# Antibody Fv design against ribosomal protein uL29

The target is large ribosomal subunit protein uL29 from Planctomycetota: MTPAEVKKLSIEDLRAEATRLRRDIFELRCRTTSDKIPDNSRIGKSRKDLARVLTEQTARRAATKTAATAAKN

Starting Fv (H: marks heavy-chain residues and L: light-chain residues, unprefixed residues are the target's, and each chain is numbered sequentially): VH: DVKLVESGGGLVKLGGSLKLSCAASGFNFEDYSMSWVRQTPEKRLELVAVIRSITGVTYYPDTVKGRFTISRDNAQNTLYLQMSSLKSEDTALYYCARQSITSSYSIDYWGQGTTLTVSS VL: DVVMTQTPLSLPVSLGDQASISCRSSQSYLSIDGYTFLHWYLQKPGQSPKLLIYKVSNRASGVPDRFSGSGSGTDFTLKISRVEAEDLGVYFCSQVYGDSTTFGGGTKLEIK

Backbone model:
């Protein structure tokens, strides 16, 4: 998922995707698949997507805080 | 244009096996979670399997768990459903479905479907 | 397990009437880490389903504004302010929670 696509998500979609990615990463780490493509590659890609989602959540919280501070002043 | 074309349906005896395919085009296939949804003769819709984008984590409802396997080939833009131990209840029109995070995990595109008939 | 109940099963209308379709979920929440999303699909005769409304009230691309969705918790409603012939077919609600999707049984919108 690209950074541009992440910016289009609602706050509810961001929370849902973060929850699903955390669960997926956990399940990939718990699976025993000796004959398949290494789960480390999928885990790495999934962690990058999770980081993008969390970065966007943080950016929106910061923007909300800045707007609230400006309104008080 | 987004296009999903299912194939591989047919008539199969009880306990038999069949593999469905879905050719995807018009979008970056690997970025999307994909699913199979079936429509019974009574016209009810039922999720059959999901495979997540990137992670490849799968989900199956209890009705098919252990009998069906969803898989994807991102290099070939193809989704698969391997079905085994087929029951009469599996008779349905099987749709290939694309899920979109930007529309809250809705199925924003459906194929035309391929029919599985399980005979006794 | 989540059960989605749609009422009515069949809704005969005259063209130009308002139509209202109800969808009820057996559960209003998921595990502490999940969100649920409520969507509506229309299946016209001889066609595949198409996304109509996502996340309760958001119209999909190309969907006329005579379609509106509302609701919260376990109770959701799809309204068509002025039914046109192209609106005829079977309407399905669905709920997404975790990796699962559950569909309602469908409501057939048909002419009296």
């Amino acid at each position: 998922m690209t950074p541009a696509e992440v910016k289009k998500l609602s706050i509810e979609d961001l929370r849902a995707e973060a929850t699903r990615l955390r669960r997926d990463i956990f399940e990939l780490r718990c699976r025993t698949t000796s004959d398949k493509i290494p789960d480390n590659s999928r885990i790495g890609k999934s962690r990058k997507d999770l980081a993008r989602v969390l970065t966007e959540q943080t950016a929106r919280r910061a923007a909300t805080k800045t707007a609230a501070t400006a309104a008080k002043n | 244009d987004v296009k999903l074309v299912e194939s591989g349906g047919g008539l199969v005896k009880l306990g038999g096996s069949l593999k469905l395919s879905c050719a995807a085009s018009g979008f970056n296939f690997e970025d999307y979670s994909m699913s199979w949804v079936r429509q019974t003769p009574e016209k009810r819709l039922e999720l059959v399997a999901v495979i997540r984008s990137i992670t490849g984590v799968t989900y199956y409802p209890d009705t098919v768990k252990g009998r069906f396997t969803i898989s994807r080939d991102n290099a070939q833009n193809t989704l698969y459903l391997q079905m085994s131990s087929l029951k009469s209840e599996d008779t349905a029109l099987y749709y290939c479905a694309r899920q979109s995070i930007t529309s809250s995990y809705s199925i924003d595109y459906w194929g035309q479907g391929t029919t599985l008939t399980v005979s006794s | 397990d989540v059960v989605m109940t749609q009422t009515p099963l069949s809704l005969p209308v005259s063209l130009g009437d308002q139509a209202s379709i109800s969808c009820r979920s057996s559960q209003s929440y998921l595990s502490i880490d999940g969100y649920t999303f409520l969507h509506w699909y229309l299946q016209k005769p001889g066609q595949s389903p198409k996304l109509l409304i996502y996340k309760v009230s958001n119209r999909a691309s190309g969907v006329p504004d005579r379609f509106s969705g509302s609701g919260s918790g376990t109770d959701f409603t799809l309204k068509i302010s002025r039914v046109e012939a192209e609106d005829l077919g079977v309407y399905f609600c669905s709920q997404v929670y975790g990796d699962s999707t559950t569909f309602g049984g469908g409501t057939k919108l048909e002419i009296k």

Every structure and binding outcome here comes from computation, and none has been measured.

## Trial 1: H:F29I, H:V57F, L:G98D

Together, H:F29I, H:V57F and L:G98D are predicted to be harmful, so the starting design stays the parent. In the parent, H:Val57 rests against Asp24 and Glu27, the L:Gly98 backbone hydrogen-bonds to Arg20, and H:Phe29 has no stable target contact. Phenylalanine may crowd position 57, or replacing glycine may strain CDR-L3, but the variant has no reliable pose to check.

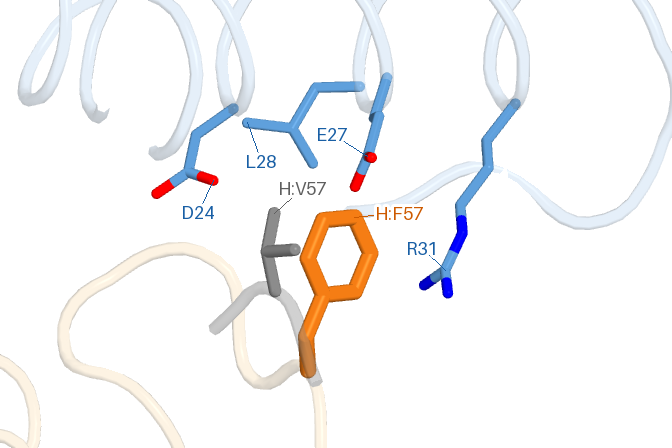
H:V57F near Asp24, Glu27 and Leu28, with the old side chain gray, the new one orange and target residues blue. These views use one predicted model apiece and draw its polar contacts as dashes; the description keeps to bonds found in a majority of the models.

## Trial 2: H:R52H, H:S53Y, L:I32S

With H:R52H, H:S53Y and L:I32S, predicted binding is stronger, and all three are carried forward. H:Arg52 forms salt bridges with Glu17 and Asp24 but sits near the like-charged Arg20. Histidine, usually neutral, hydrogen-bonds to Glu17 and still lies against Arg20, probably with less repulsion. H:Tyr53 reaches Asp49 with a hydrogen bond that the shorter serine lacks, and H:Ile54 gains contact with Ser46. L:32 stays off the target. The credit cannot be divided among the changes.

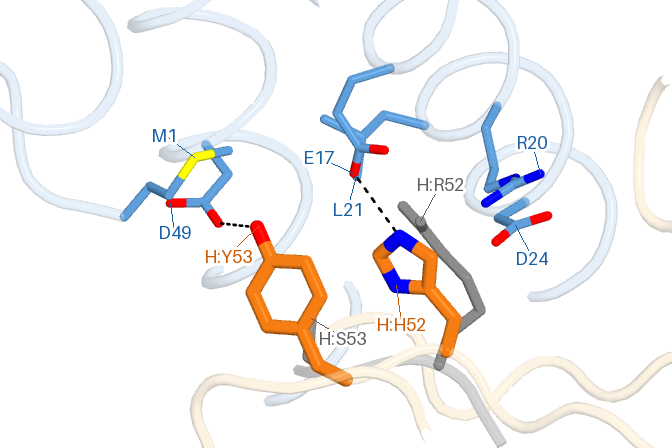
H:R52H and H:S53Y with Glu17, Arg20, Asp24 and Asp49.

## Trial 3: H:I54H

H:I54H comes out ahead in the prediction and joins the parent. Isoleucine only packs against Lys45 and Ser46, whereas histidine keeps the Lys45 contact and hydrogen-bonds to Asp49. The neighbors rearrange: H:Tyr53 moves from Asp49 to Glu17, H:His52 releases Glu17, and H:Glu30 forms a salt bridge with Lys45. H:Thr102 loses its packing on Leu9. A ring that both packs and donates a hydrogen bond seems to suit this charged patch.

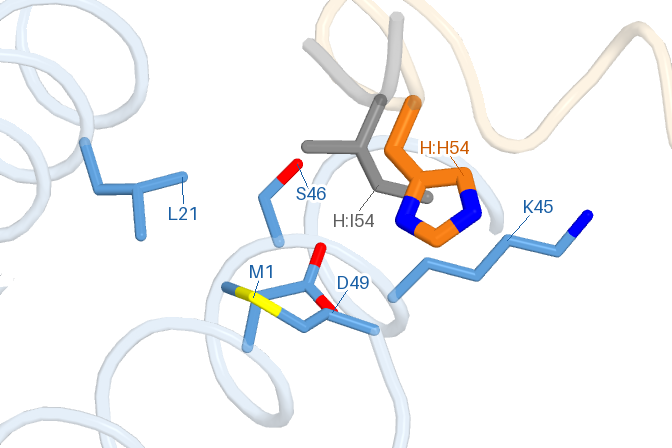
H:I54H beside Lys45, Ser46 and Asp49.

## Trial 4: H:E30K, H:H54K, L:D99E

The calculation strongly disfavors H:E30K with H:H54K and L:D99E, and the parent stands. No dependable pose emerges. The parent's H:Glu30 and H:His54 both touch Lys45, so two lysines plausibly turn attraction into repulsion. L:Asp99 only grazes Arg20, and the effect of lengthening it is unknown.

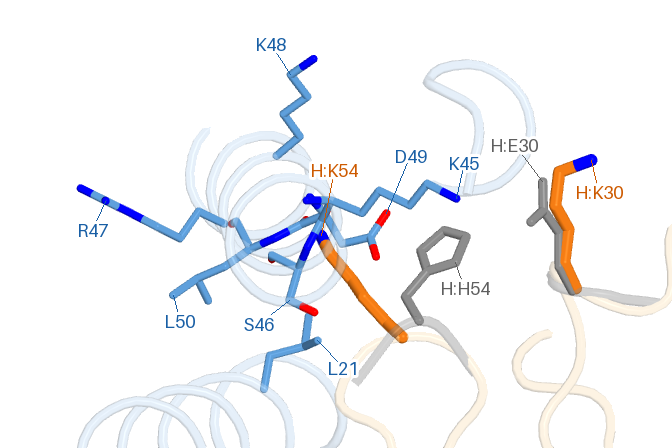
H:H54K and H:E30K, overlaid on the parent's pose, near Lys45, Lys48 and Asp49.

## Trial 5: H:H54E, H:S104H, L:D99W

A variant carrying H:H54E, H:S104H and L:D99W is far less likely to bind, by the model, and is dropped. Its placement is uncertain, so explanations rest on the parent. Glutamate would face the like-charged Asp49, histidine may be too large to replace the H:Ser104 hydrogen bond to Asp13, and tryptophan adds bulk near Arg20.

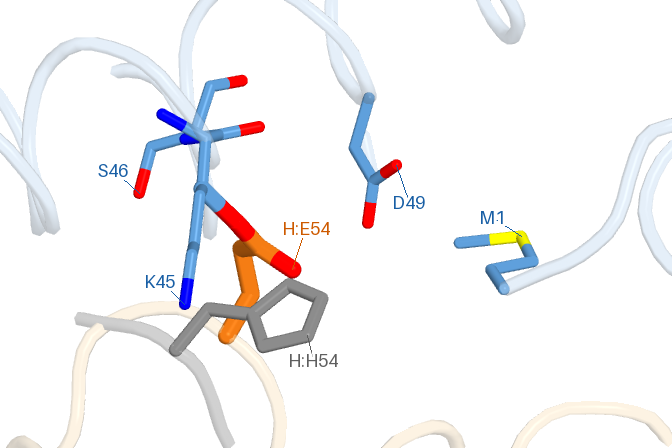
H:H54E near Lys45 and Asp49.

## Trial 6: H:H54A

H:H54A makes predicted binding much weaker, so histidine stays. Alanine still touches Lys45 but cannot hydrogen-bond to Asp49. H:Tyr53 returns from Glu17 to Asp49, H:His52 regains Glu17, and the H:Glu30 salt bridge disappears. New packing of H:Tyr105 on Arg20 does not compensate. This single change shows the importance of H:His54, which appears to organize its neighbors as well as making its own bond.

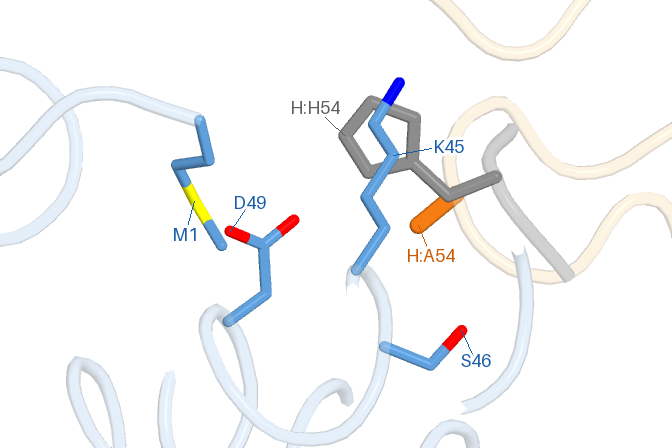
H:H54A with Lys45, Ser46 and Asp49.

## Trial 7: H:I101V, H:T102L

The pair H:I101V and H:T102L is predicted to be helpful and becomes part of the parent. Valine keeps isoleucine's contacts with Met1, Leu9 and Glu17. Where threonine only brushes Leu9, the longer leucine lies against Glu5, presumably using that side chain's nonpolar stem. L:Phe37 also picks up Asp13. Better packing near the target's N-terminus is a likely reason, though neither change is tested alone.

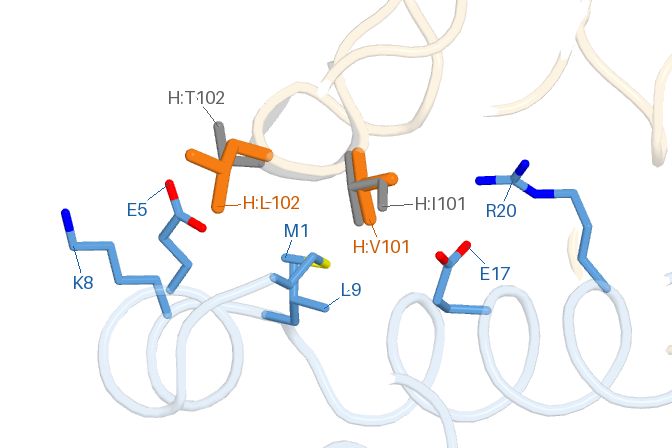
H:I101V and H:T102L with Met1, Glu5, Leu9 and Glu17.

## Trial 8: L:S31N, L:V56I, L:A60F

L:S31N, L:V56I and L:A60F are predicted to be harmless but bring no gain, and they are not kept. These CDR-L1 and CDR-L2 positions make no lasting target contact before or after, so even the added aromatic ring finds no partner.

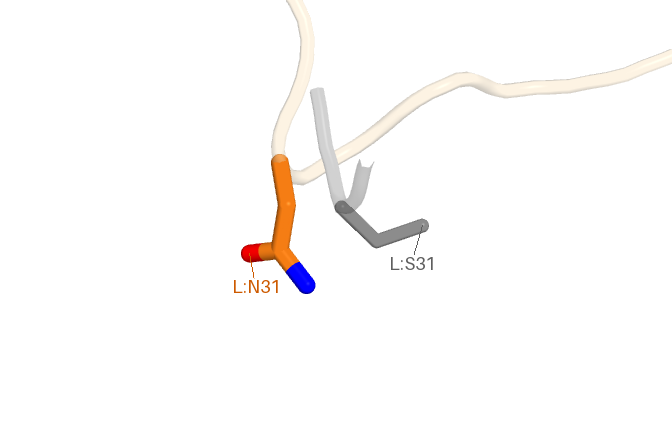
L:S31N, with no target residue close enough to draw.

## Trial 9: L:T36N

L:T36N leaves predicted binding about level, and the parent is unchanged. Its neighbors L:Tyr35 and L:Phe37 both lie against Ala16, yet neither threonine nor asparagine at L:36 engages the target. Adjacent loop positions can have quite different roles.

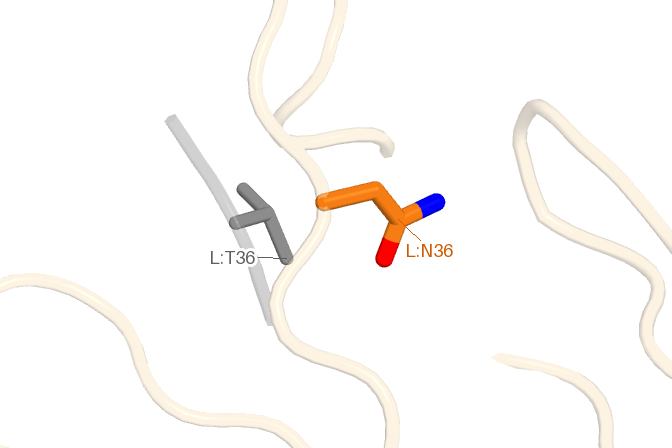
L:T36N, with no target residue in drawing range.

## Trial 10: H:H52R, H:Y53G, H:L102T

Combining H:H52R, H:Y53G and H:L102T puts the design far behind in the prediction, and it is set aside without a trustworthy pose. In the parent, H:His52 lies against Arg20 and now hydrogen-bonds to Asp24, H:Tyr53 touches Met1 and bonds to Glu17, and H:Leu102 covers Glu5. The changes restore a positive charge beside Arg20, remove the tyrosine ring and shorten H:102, any of which could contribute.

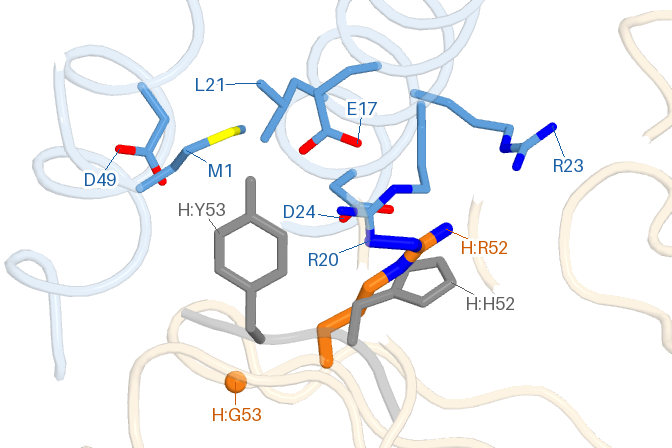
H:H52R and H:Y53G near Met1, Glu17, Arg20 and Asp24.

## Trial 11: H:V57L, H:S103H, L:V56I

The calculation is indifferent to H:V57L with H:S103H and L:V56I, so the parent remains. Leucine packs against Asp24, Glu27 and Leu28 just as valine does, while H:103 and L:56 stay clear of the target. H:Tyr53 loses Met1 and L:Phe37 loses Asp13 at no evident cost.

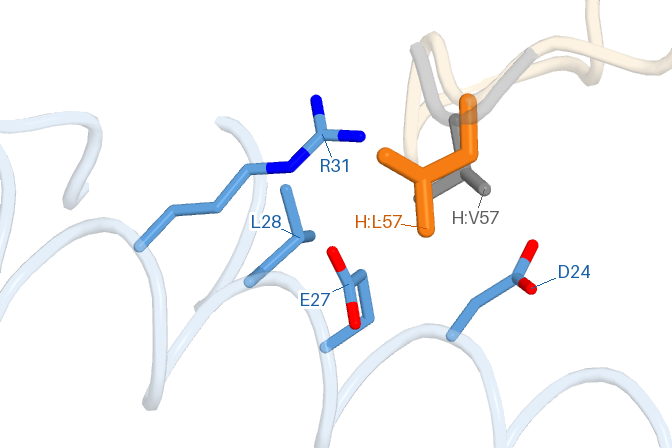
H:V57L against Asp24, Glu27 and Leu28.

## Trial 12: H:V57L, L:T36N

With H:V57L and L:T36N, the design is about as likely to bind as the parent, by the model, and neither change is adopted. Leucine again matches valine's contacts, and L:36 has none. The extra carbon apparently fits without reaching anything useful.

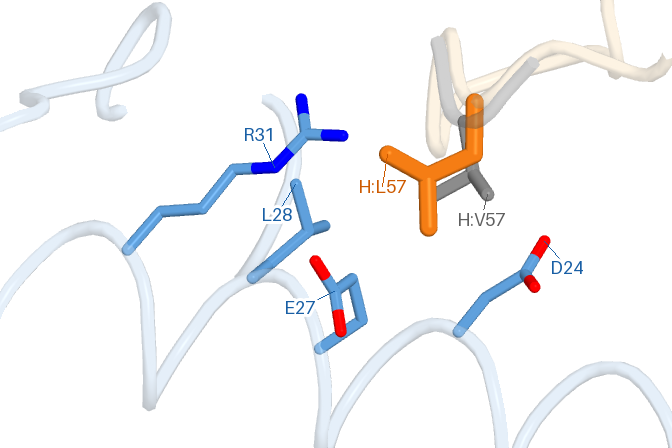
H:V57L beside Asp24, Glu27, Leu28 and Arg31.

## Trial 13: H:H54V, H:V101I, H:L102F

H:H54V, H:V101I and H:L102F together are predicted to be very harmful and are discarded. H:Phe102 extends leucine's Glu5 contact to Lys8 and Leu9, and the L:Gly98 backbone bonds to Arg20, but H:Ile101 loses Met1. H:Val54 packs against Lys45 and Ser46 without bonding to Asp49. As with alanine, H:Tyr53 shifts to Asp49 and the H:Glu30 salt bridge breaks. That resemblance suggests that losing histidine outweighs the added packing.

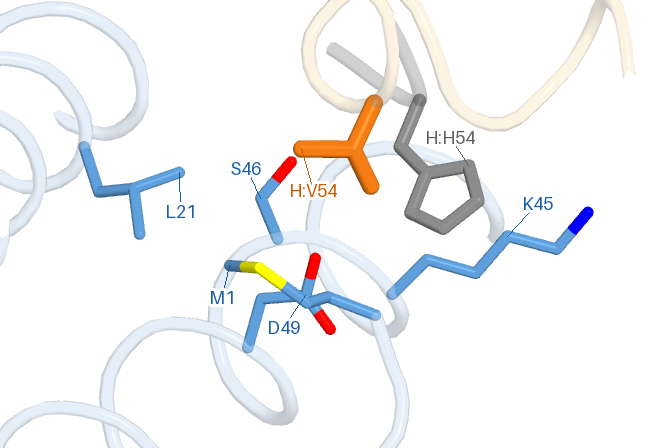
H:H54V with Lys45, Ser46 and Asp49.

## Trial 14: H:H52E, H:Y53L, H:H54D

After H:H52E, H:Y53L and H:H54D, predicted binding is far weaker, and the parent is retained. The model cannot place the variant with confidence. The original side chains hydrogen-bond to Asp24, Glu17 and Asp49, respectively. Leucine cannot donate such a bond, and the new carboxylates would probably repel their acidic partners.

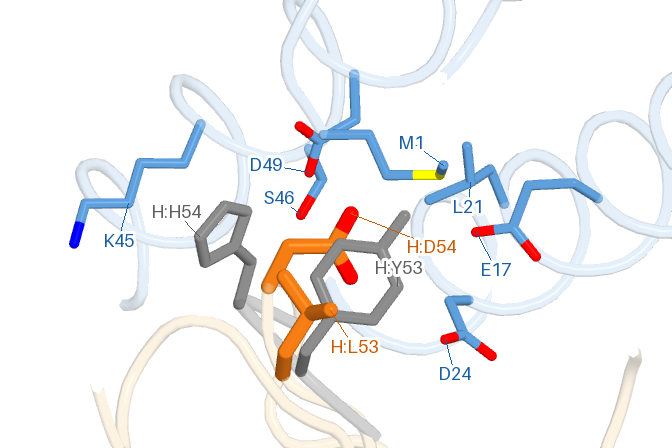
H:H54D and H:Y53L, overlaid on the parent's pose, near Glu17, Lys45 and Asp49.

## Trial 15: H:V57L, H:S106A, L:Y97V

H:V57L, H:S106A and L:Y97V come out roughly even with the parent in the prediction and are not carried forward. H:57 keeps its contacts with Asp24, Glu27 and Leu28. H:106 and L:97 lie in the CDR3 loops but hold no steady contact with the target, which may be why trimming them is tolerated.

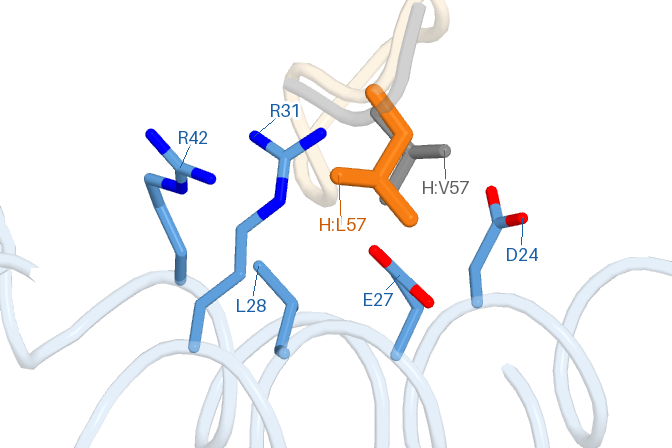
H:V57L near Asp24, Glu27, Leu28 and Arg42.

## Trial 16: H:Y53D, H:S104D, L:Y35F

The set H:Y53D, H:S104D and L:Y35F is heavily disfavored by the calculation and is not kept. With no reliable pose, the likeliest explanation is charge: aspartates replace the hydroxyl-bearing side chains that bond to Glu17 and Asp13. L:Tyr35 packs against Glu12 and Ala16, which phenylalanine could plausibly also do, but its effect is not isolated.

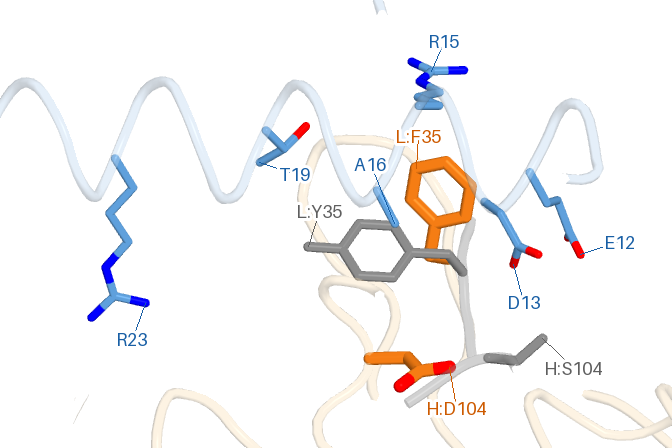
L:Y35F and H:S104D with Glu12, Asp13 and Ala16.

## Trial 17: H:H52R, H:H54V, H:V101I

H:H52R with H:H54V and H:V101I falls far behind in the prediction, leaving the parent in place. H:Arg52 trades histidine's hydrogen bond for salt bridges to Glu17 and Asp24, but again brings its charge near Arg20. H:Val54 keeps Lys45 and loses Asp49, and the H:Glu30 salt bridge goes too. H:Ile101 and H:Tyr53 both lose Met1, while L:Asp99 approaches the like-charged Asp24. The new salt bridges do not rescue a design lacking H:His54.

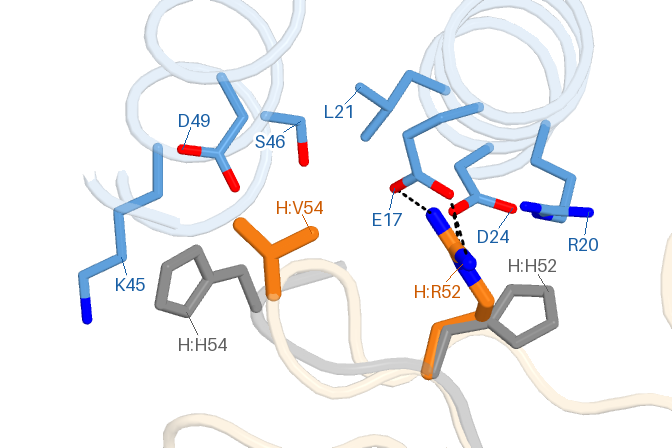
H:H52R and H:H54V with Glu17, Arg20, Asp24, Lys45 and Asp49.

## Final design

The best design is the parent from trial 7, carrying H:R52H, H:S53Y, H:I54H, H:I101V, H:T102L and L:I32S. Its predicted binding is much stronger than the starting design's, and its interface is modelled with confidence.

Final sequence: VH: DVKLVESGGGLVKLGGSLKLSCAASGFNFEDYSMSWVRQTPEKRLELVAVIHYHTGVTYYPDTVKGRFTISRDNAQNTLYLQMSSLKSEDTALYYCARQSVLSSYSIDYWGQGTTLTVSS VL: DVVMTQTPLSLPVSLGDQASISCRSSQSYLSSDGYTFLHWYLQKPGQSPKLLIYKVSNRASGVPDRFSGSGSGTDFTLKISRVEAEDLGVYFCSQVYGDSTTFGGGTKLEIK

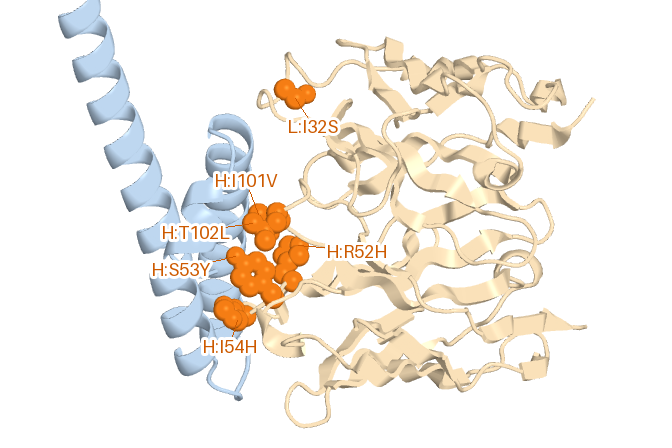
The final complex, with the target pale blue, the binder pale orange and side chains that differ from the start as orange spheres.

## What the target wants from a binder

The predictions favor uncharged hydrogen-bond donors facing the target's acidic residues. The best-supported choice is H:His54, which bonds to Asp49 and packs against Lys45, with H:Glu30 supplying a complementary charge. H:His52 and H:Thr55 serve Asp24, H:Tyr53 and H:Tyr105 serve Glu17, and H:Ser104 serves Asp13.

Around these, the model favors moderate aliphatic side chains: valine or leucine at H:57 against Asp24, Glu27 and Leu28, and H:Val101 with H:Leu102 against the N-terminal region. The light chain contributes L:Tyr35 and L:Phe37 over Ala16, and L:Lys55 at Ser10 and Asp13, though their individual importance is untested.

The predictions argue against replacing H:His54. Less certainly, because the changes come in groups, they disfavor acids at H:52, H:53 or H:104, positive charge beside Arg20 or Lys45, and an aromatic ring at H:57. Changes confined to loop positions that miss the target bring no predicted gain.